# Reading the interface between a nanobody and a PqqD family protein

How does a binder grip a surface where greasy side chains lie among charges and exposed backbone? Covering nonpolar groups is useful, but any polar group covered along with them gives up water and needs a new partner. That is the problem posed by this site on a bacterial PqqD family protein.

Target sequence: MYNFSDNIRIRTCDELSFLVNISNNTFFVLKTKTLKFLELKLNEGLTTNNLNIFDSNFISFIKELEKQNILEVNANEI

Starting nanobody sequence: QVQLVESGGGSVQAGGSLRLSCAASGQTYNLRIVGWFRQAPGKEREGVAALARLTGTTYYADSVKGRFTVSLDNAKNTVYLQMNSLKPEDTALYYCAATKRYSPKILKPESYQYWGQGTQVTVSA

This is the structural model for those sequences.
């Protein structure tokens, strides 16, 4: 299942949310409603197997977050 | 690295109310879900309520819906469980729990990484 990497600190400021990787001091900015939608999908159990049921924009978004070490896939999903 | 300390337990008559508190300390910045669990003597630990921190979404066991409310005070790093219309079957040791990981099993104990010591709630008829 996809989850945030352990070093991701999240701060929400109204319409924007900041995702900071404290291990390398990089950050990513999202619309807060996009981050909230992501939390709902993570709580439903987002996996590499079920990711392809989403539209291409969402798939690309998840893949970019994985590339940036914001999201990770862990072997403890069962 | 994360400590959870419950408080606010006690004895109350049926129909009464209690508010439990769970103070979190240590490295709390990546805790994503906080939950309340309970265990009565001779029973398995069961999920009562949970809160997802980003959305504020709340989840409740059917047995407590409409009576219990989970809430979060981010400034105090404290999670509350407001318990109204208490019944004798609510008598249990109540635990606060937290996790850094999302899971579809949000009311299951195996989804949680950090646990408090528990606070006793006793509801007399």
């Amino acid at each position: 299942m996809y989850n945030f990497s352990d070093n991701i600190r999240i701060r929400t400021c109204d319409e924007l949310s900041f995702l900071v990787n404290i291990s390398n001091n990089t950050f990513f900015v999202l619309k807060t409603k996009t981050l909230k939608f992501l939390e709902l999908k993570l709580n439903e159990g987002l996996t590499t197997n079920n990711l392809n049921i989403f539209d291409s924009n969402f798939i690309s978004f998840i893949k970019e977050l994985e590339k940036q070490n914001i999201l990770e896939v862990n072997a403890n999903e069962i | 690295q994360v400590q959870l300390v419950e408080s606010g337990g006690g004895s109350v008559q049926a129909g009464g109310s209690l508010r439990l508190s769970c103070a979190a300390s240590g490295q709390t910045y990546n805790l994503r879900i906080v939950g309340w669990f309970r265990q009565a003597p001779g029973k398995e630990r069961e999920g009562v309520a949970a809160l997802a921190r980003l959305t504020g979404t709340t989840y409740y066991a059917d047995s407590v819906k409409g009576r219990f409310t989970v809430s979060l005070d981010n400034a105090k790093n404290t999670v509350y469980l407001q318990m109204n219309s208490l019944k004798p079957e609510d008598t249990a040791l109540y635990y606060c729990a937290a996790t850094k990981r999302y899971s579809p099993k949000i009311l299951k104990p195996e989804s949680y990484q950090y646990w408090g010591q528990g606070t006793q709630v006793t509801v007399s008829a």

Numbering runs sequentially along each chain, with no antibody scheme. All structures are computed, and each verdict on binding is a prediction from a modelled interface, not a measurement.

At the start, the nanobody's CDR1 loop lies along target residues Asp6 to Arg9. CDR2 meets the target helix bearing Leu35, Glu39 and Asn43, while CDR3 spans that helix and the target's N-terminal strand. Every variant below mutates the nanobody and is compared with the running best, initially the starting design.

## Variant 1

Q: Do Ala52→Leu, Lys100→Arg and Ile106→Val strengthen binding?

A: Yes, predicted binding is stronger. In CDR2, leucine reaches target Glu39 and Asn43, which alanine only grazes. In CDR3, Arg100 forms a salt bridge with target Asp6, while Val106 gives up a faint touch on target Asn43. Better filling and charge pairing may both help. All three mutations enter the running best.

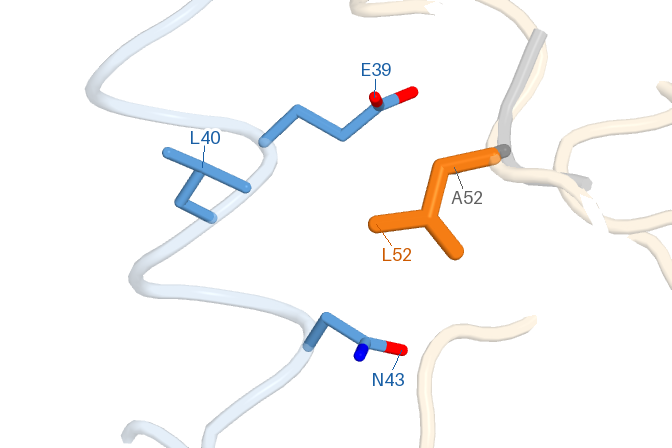
Ala52→Leu beside target Glu39, Leu40 and Asn43, with the old side chain gray, the new one orange and target residues blue. In every panel, a dashed line is a polar contact in that particular model; the discussion ignores those that don't recur across predictions.

## Variant 2

Q: How would you characterise the effect of Tyr29→Phe, Arg32→Lys and Tyr102→Phe?

A: Very unfavourable: predicted binding suffers badly. Without their hydroxyls, residue 29 in CDR1 loses its hydrogen bond to the target's Asp6 backbone, and residue 102 in CDR3 loses its bond to target Glu39. Lys32 pairs with that glutamate but abandons the target's Ile8 backbone. One salt bridge apparently cannot repay these losses.

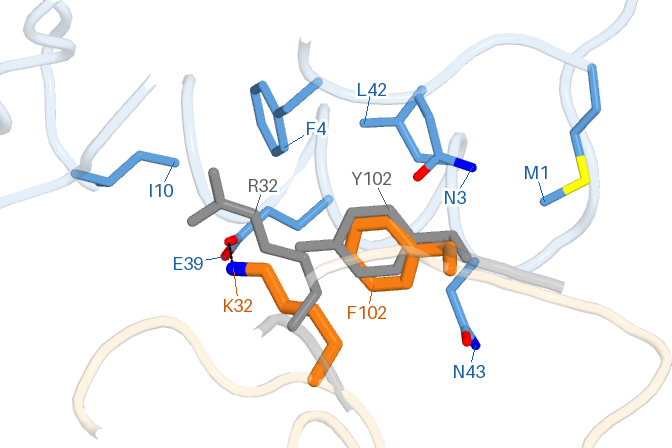
Tyr102→Phe and Arg32→Lys near target Phe4, Ile10 and Glu39.

## Variant 3

Q: Do Tyr29→Asp, Gly56→Lys and Arg100→Lys improve complementarity?

A: No, predicted binding is about the same, and the running best stays. Asp29 trades broad contact for target Arg9 alone, whose charge may compensate. Residue 56 in CDR2 remains out of contact. Lys100 loses the salt bridge to target Asp6, suggesting that it is dispensable.

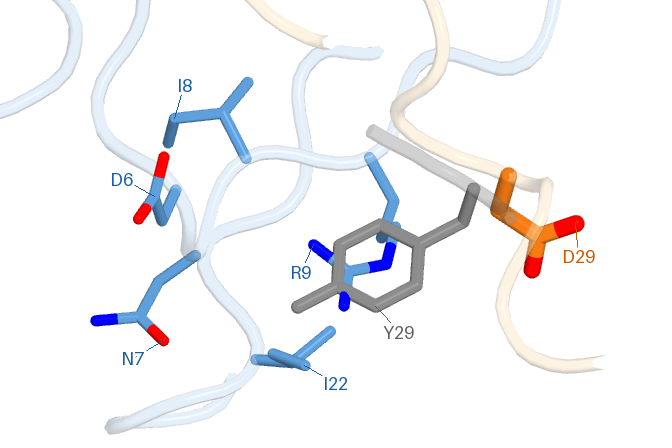
Tyr29→Asp beside target Asp6, Arg9 and Ile22.

## Variant 4

Q: Is binding lost with Ile33→Gln, Arg53→Asn and Thr57→Ile?

A: Yes, predicted binding declines. Gln33 in CDR1 gains a hydrogen bond to target Asn43. In CDR2, Ile57 settles against target Leu40, and residue 53 still only skims target Glu39. However, the nanobody's Tyr29 stops packing on target Asn7, Ile8 and Ile22, so local gains may cost fit elsewhere.

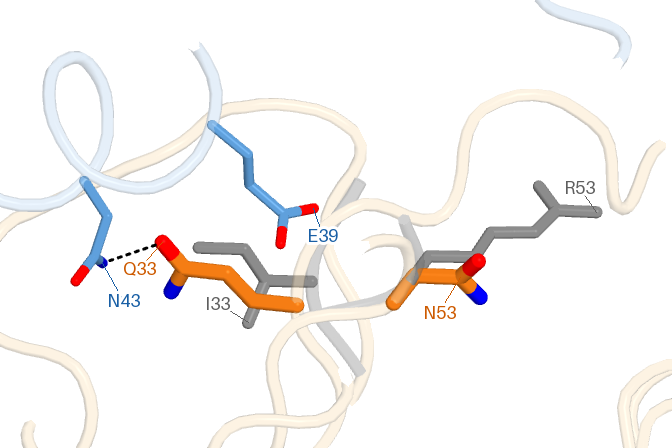
Ile33→Gln and Arg53→Asn near target Glu39 and Asn43.

## Variant 5

Q: How would Tyr29→His, Ile33→Leu and Thr55→Asp change engagement with the target?

A: They greatly weaken predicted engagement. In CDR2, Thr55 hydrogen-bonds to target Glu39 through both backbone and side chain, whereas Asp55 has no lasting contact, plausibly because like charges repel. His29 holds only target Arg9, Leu33 drifts clear, and CDR1 loses its bonds to the target backbone.

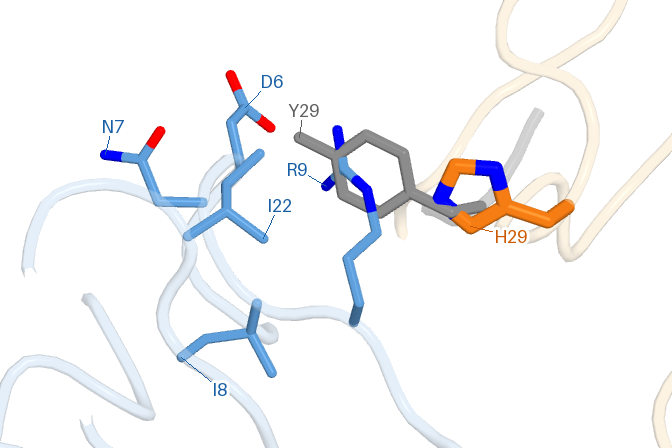
Tyr29→His beside target Asp6, Arg9 and Ile22.

## Variant 6

Q: Do Leu52→Pro, Thr55→Val and Tyr102→Phe strengthen binding?

A: No, predicted binding is much weaker. Valine and phenylalanine resemble the residues they replace but lack hydroxyls, so target Glu39 loses both side-chain hydrogen bonds. Covering a carboxylate without those partners is probably costly. Pro52 also gives up leucine's packing on target Glu39 and Asn43.

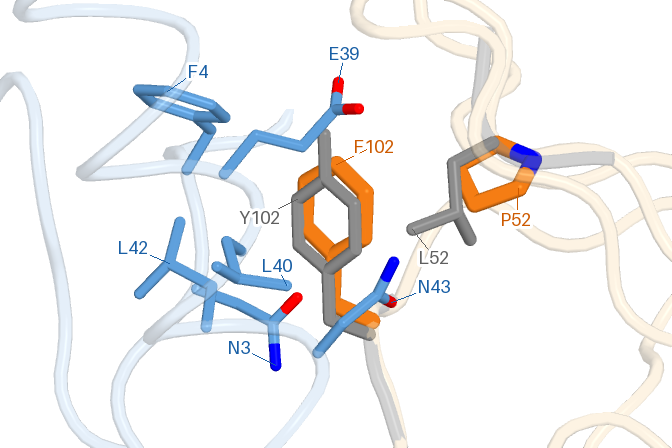
Tyr102→Phe and Leu52→Pro around target Glu39, Leu42 and Asn43.

## Variant 7

Q: What is the effect of Tyr29→Trp, Leu52→Thr and Ser103→Phe?

A: Strongly unfavourable, by prediction. Trp29 keeps much of tyrosine's packing but loses the bond to the target's Asp6 backbone. Thr52 bonds to target Glu39 yet leaves target Asn43, and Phe103 in CDR3 finds target Met1. The new contacts seem poor substitutes for the old.

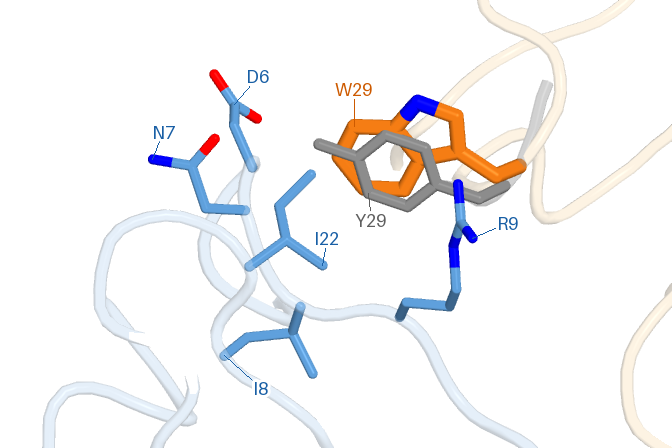
Tyr29→Trp beside target Asn7, Arg9 and Ile22.

## Variant 8

Q: Do Leu52→Asn, Leu54→Tyr and Tyr102→Gly improve complementarity?

A: No, predicted binding worsens sharply, and no reliable pose emerges. In the running best, Leu54 in CDR2 nestles among target Phe4, Ile10 and Leu35, where tyrosine may be too large. Gly102 removes a well-packed ring, and Asn52 replaces a nonpolar contact. These explanations remain conjecture.

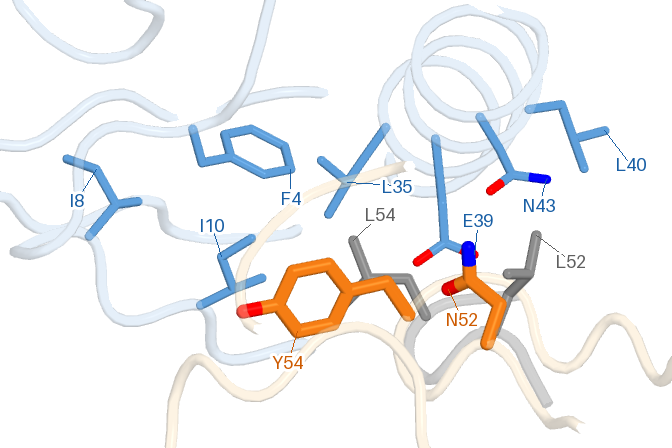
Leu54→Tyr and Leu52→Asn, overlaid on the earlier design's pose, near target Phe4, Ile10, Leu35 and Glu39.

## Variant 9

Q: Is binding lost with Leu54→Met, Thr55→Phe and Tyr102→Arg?

A: Yes, predicted binding falls steeply, leaving no trustworthy pose. All three original residues hydrogen-bond to target Glu39 through backbone or side chain. Phe55 replaces a hydroxyl with bulk, and Arg102 brings charge to a spot lined by target Phe4 and Leu42. Either could disrupt the fit, as could the more flexible Met54.

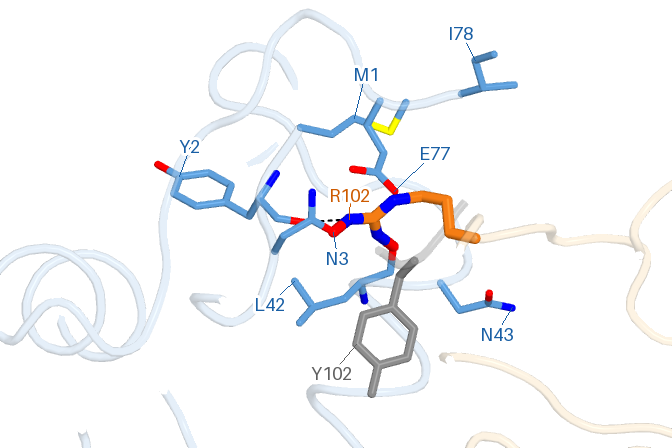
Tyr102→Arg with target Asn3, Leu42, Asn43 and Glu77.

## Variant 10

Q: How would Leu54→Ile, Thr55→Ser and Lys105→Gly change engagement?

A: They strengthen predicted engagement. Ile54 keeps leucine's contacts and adds target Lys36. Ser55 packs less than threonine but preserves both hydrogen bonds to target Glu39, and the nanobody's Thr57 now rests on target Leu40. Residue 105 in CDR3 makes no lasting contact either way. The helix may simply fit better against CDR2, and all three mutations join the running best.

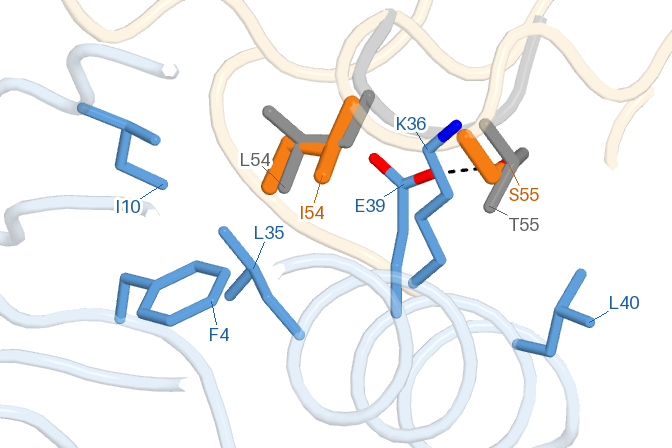
Leu54→Ile and Thr55→Ser against target Ile10, Leu35, Lys36 and Glu39.

## Variant 11

Q: Do Ile54→Thr, Tyr59→Thr and Tyr102→Phe strengthen binding?

A: No, predicted binding gets weaker. Thr54 adds a hydrogen bond to target Glu39 but leaves target Phe4 and Ile10, which probably prefer a hydrocarbon neighbour. Thr59 in CDR2 no longer reaches target Asn43, and Phe102 again cannot bond to the glutamate.

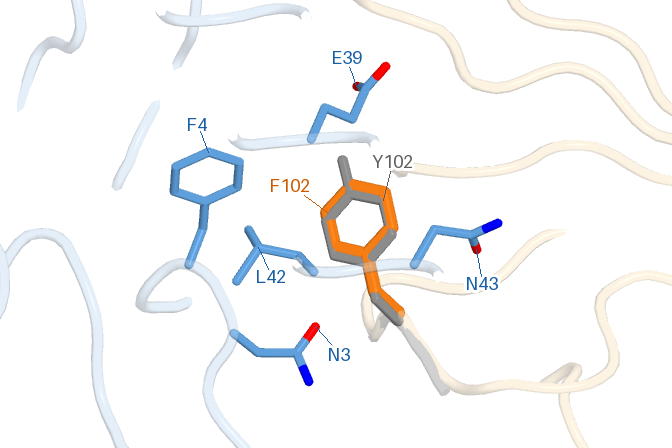
Tyr102→Phe among target Phe4, Glu39 and Leu42.

## Variant 12

Q: How would you characterise Ile33→Leu, Leu52→Met and Ser103→Pro?

A: Very unfavourable for predicted binding. Met52 keeps leucine's partners, and Leu33 loses only a glancing contact. Pro103 leaves target Met1, while the nanobody's Pro104 leaves target Gly45. Consecutive prolines may distort CDR3, but the contacts hardly explain so large a drop.

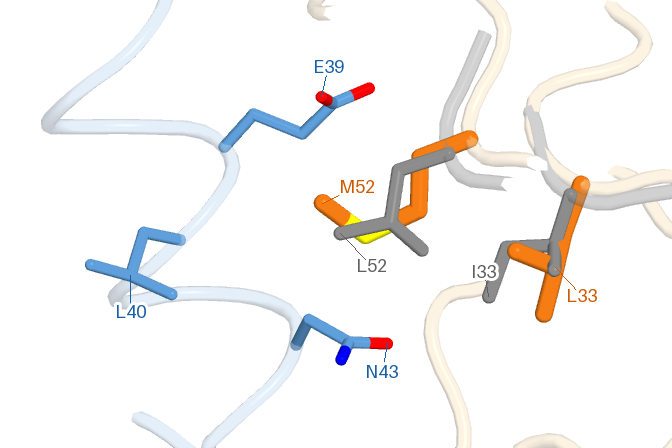
Leu52→Met and Ile33→Leu near target Glu39 and Asn43.

## Variant 13

Q: Do Asn30→Thr, Arg32→Leu and Tyr102→Phe improve complementarity?

A: No, predicted binding worsens. In CDR1, Thr30 and Leu32 touch target Arg9 and Phe4 but forfeit bonds to the backbone of target Asp6 and Ile8. The nanobody's Tyr29 loosens too, and Phe102 lacks its bond to target Glu39. Packing alone seems not to satisfy these polar groups.

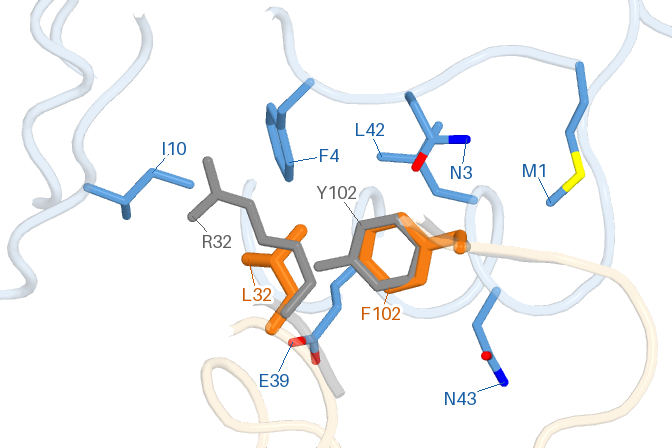
Tyr102→Phe and Arg32→Leu near target Phe4, Ile10 and Glu39.

## Variant 14

Q: Is binding lost with Tyr29→Asp, Val34→Phe and Thr57→Val?

A: No, predicted binding is roughly preserved, though the running best stays. Asp29 again keeps only target Arg9, joined there by the nanobody's Asn30. Residue 34 in CDR1 remains off the interface, and Val57 retains target Leu40. A second tolerated aspartate supports the idea of charge compensating for lost packing.

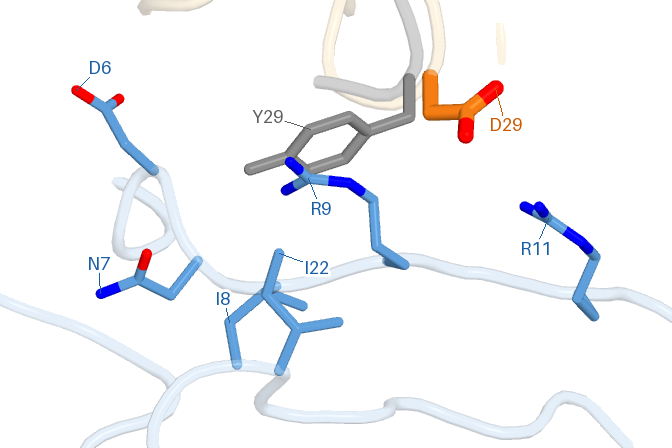
Tyr29→Asp near target Asn7, Arg9 and Arg11.

## Variant 15

Q: How would Tyr29→Pro, Ile54→Val and Ser55→Glu change engagement?

A: Predicted engagement weakens greatly. Pro29 retains only target Arg9, without aspartate's charge. The shorter Val54 loses target Phe4 and Lys36. Glu55 keeps the backbone bond to target Glu39 but replaces a hydroxyl partner with a probably repulsive carboxylate.

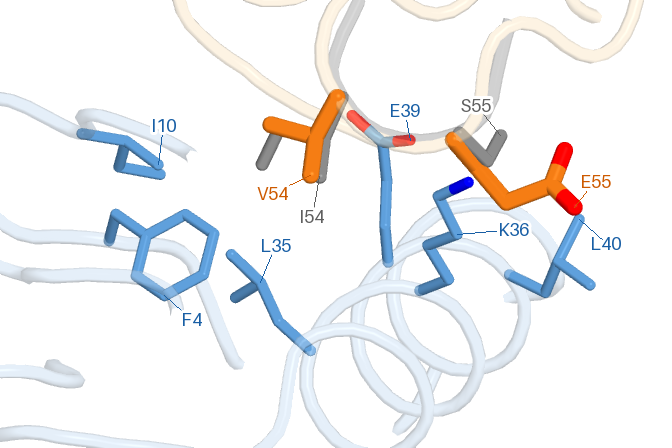
Ile54→Val and Ser55→Glu against target Phe4, Lys36 and Glu39.

## Variant 16

Q: Do Tyr29→Phe, Ser55→Lys and Tyr102→Arg strengthen binding?

A: No, predicted binding is far weaker, with no dependable pose. Positive charges might seem suited to target Glu39, but these long side chains probably cannot reproduce the geometry of the hydroxyls they replace. Phe29 also removes a hydrogen-bonding group from CDR1.

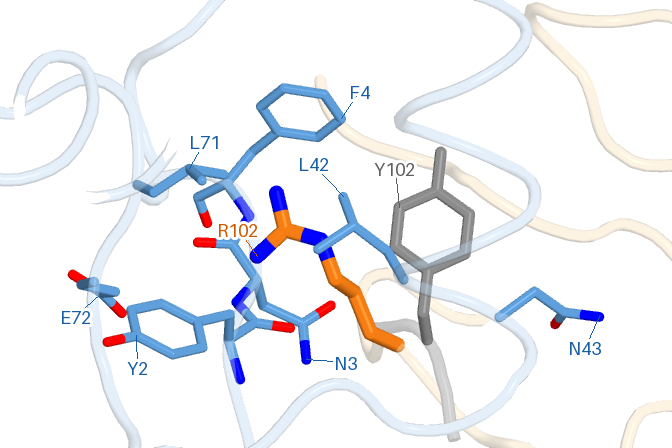
Tyr102→Arg, overlaid on the earlier design's pose, near target Phe4, Leu42 and Glu72.

## Variant 17

Q: What is the effect of Leu52→Ser, Tyr102→Met and Pro104→Leu?

A: Strongly unfavourable, by prediction. Ser52 swaps packing for a bond to target Glu39, while Met102 keeps its packing but loses such a bond. Leu104 in CDR3 shifts from target Met1 toward Glu44. The nanobody's Ile54 and Ser55 both lose their backbone bonds to the glutamate, suggesting that CDR2 slips.

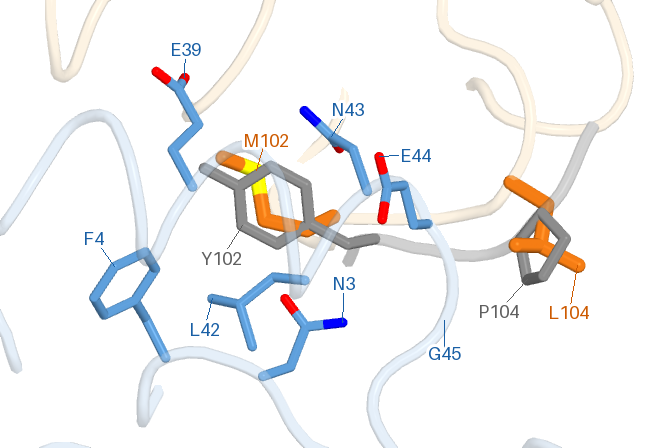
Tyr102→Met and Pro104→Leu near target Glu39, Glu44 and Gly45.

## Variant 18

Q: Do Asn30→Tyr, Ile33→Leu and Arg53→Ile improve complementarity?

A: No, predicted binding worsens. Tyr30 packs on target Asn7 and Ile22, apparently displacing the nanobody's Tyr29, and neither now bonds to the target's Asp6 backbone. Residues 33 and 53 have little contact before or after.

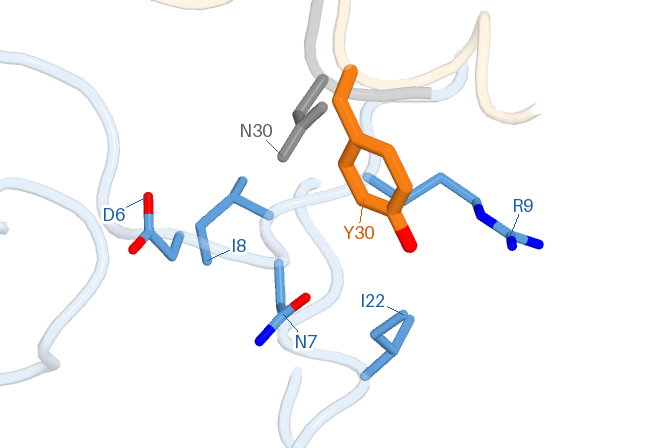
Asn30→Tyr beside target Asp6, Asn7 and Ile22.

## Variant 19

Q: Is binding lost with Ile54→Asn, Arg101→Leu and Pro104→Tyr?

A: Yes, predicted binding declines. Like threonine earlier, Asn54 gains a bond to target Glu39 but loses target Phe4. In CDR3, uncharged Leu101 cannot keep arginine's salt bridges to target Glu72 and Glu77, and Tyr104 only brushes target Met1 and Gly45, where proline sits snugly. Each could contribute.

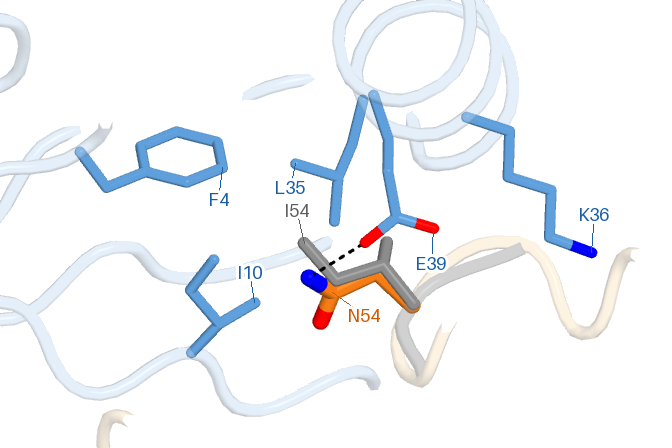
Ile54→Asn among target Phe4, Ile10, Leu35 and Glu39.

## What the target wants

The best design overall is variant 10, combining Ala52→Leu, Leu54→Ile, Thr55→Ser, Lys100→Arg, Lys105→Gly and Ile106→Val. It is predicted to bind far better than the start, with a confidently modelled interface.

Final sequence: QVQLVESGGGSVQAGGSLRLSCAASGQTYNLRIVGWFRQAPGKEREGVAALLRISGTTYYADSVKGRFTVSLDNAKNTVYLQMNSLKPEDTALYYCAATRRYSPGVLKPESYQYWGQGTQVTVSA

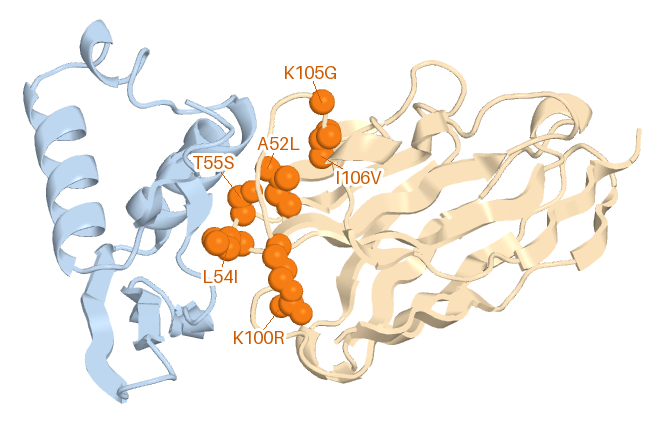
The final complex, with the target pale blue, the nanobody pale orange and side chains that differ from the start as orange spheres.

Because mutations come in groups, preferences at single positions are inferences. The predictions favour surrounding target Glu39 with backbone hydrogen bonds from nanobody residues 54 and 55, a small hydroxyl side chain at 55, and tyrosine at 102. They favour leucine at 52 against the helix, and isoleucine or leucine at 54 for target Phe4, Ile10 and Leu35.

Around this core, the favoured design uses Asn30 and Arg32 to bond to target backbone, Tyr59 to reach target Asn43, Arg101 to pair with target Glu72 and Glu77, and Pro104 to rest on target Met1 and Gly45. Position 29 accepts tyrosine or aspartate.

The predictions argue against charge or bulk at 55, any tested replacement for Tyr102, and trading the packing at 52 or 54 for an extra hydrogen bond.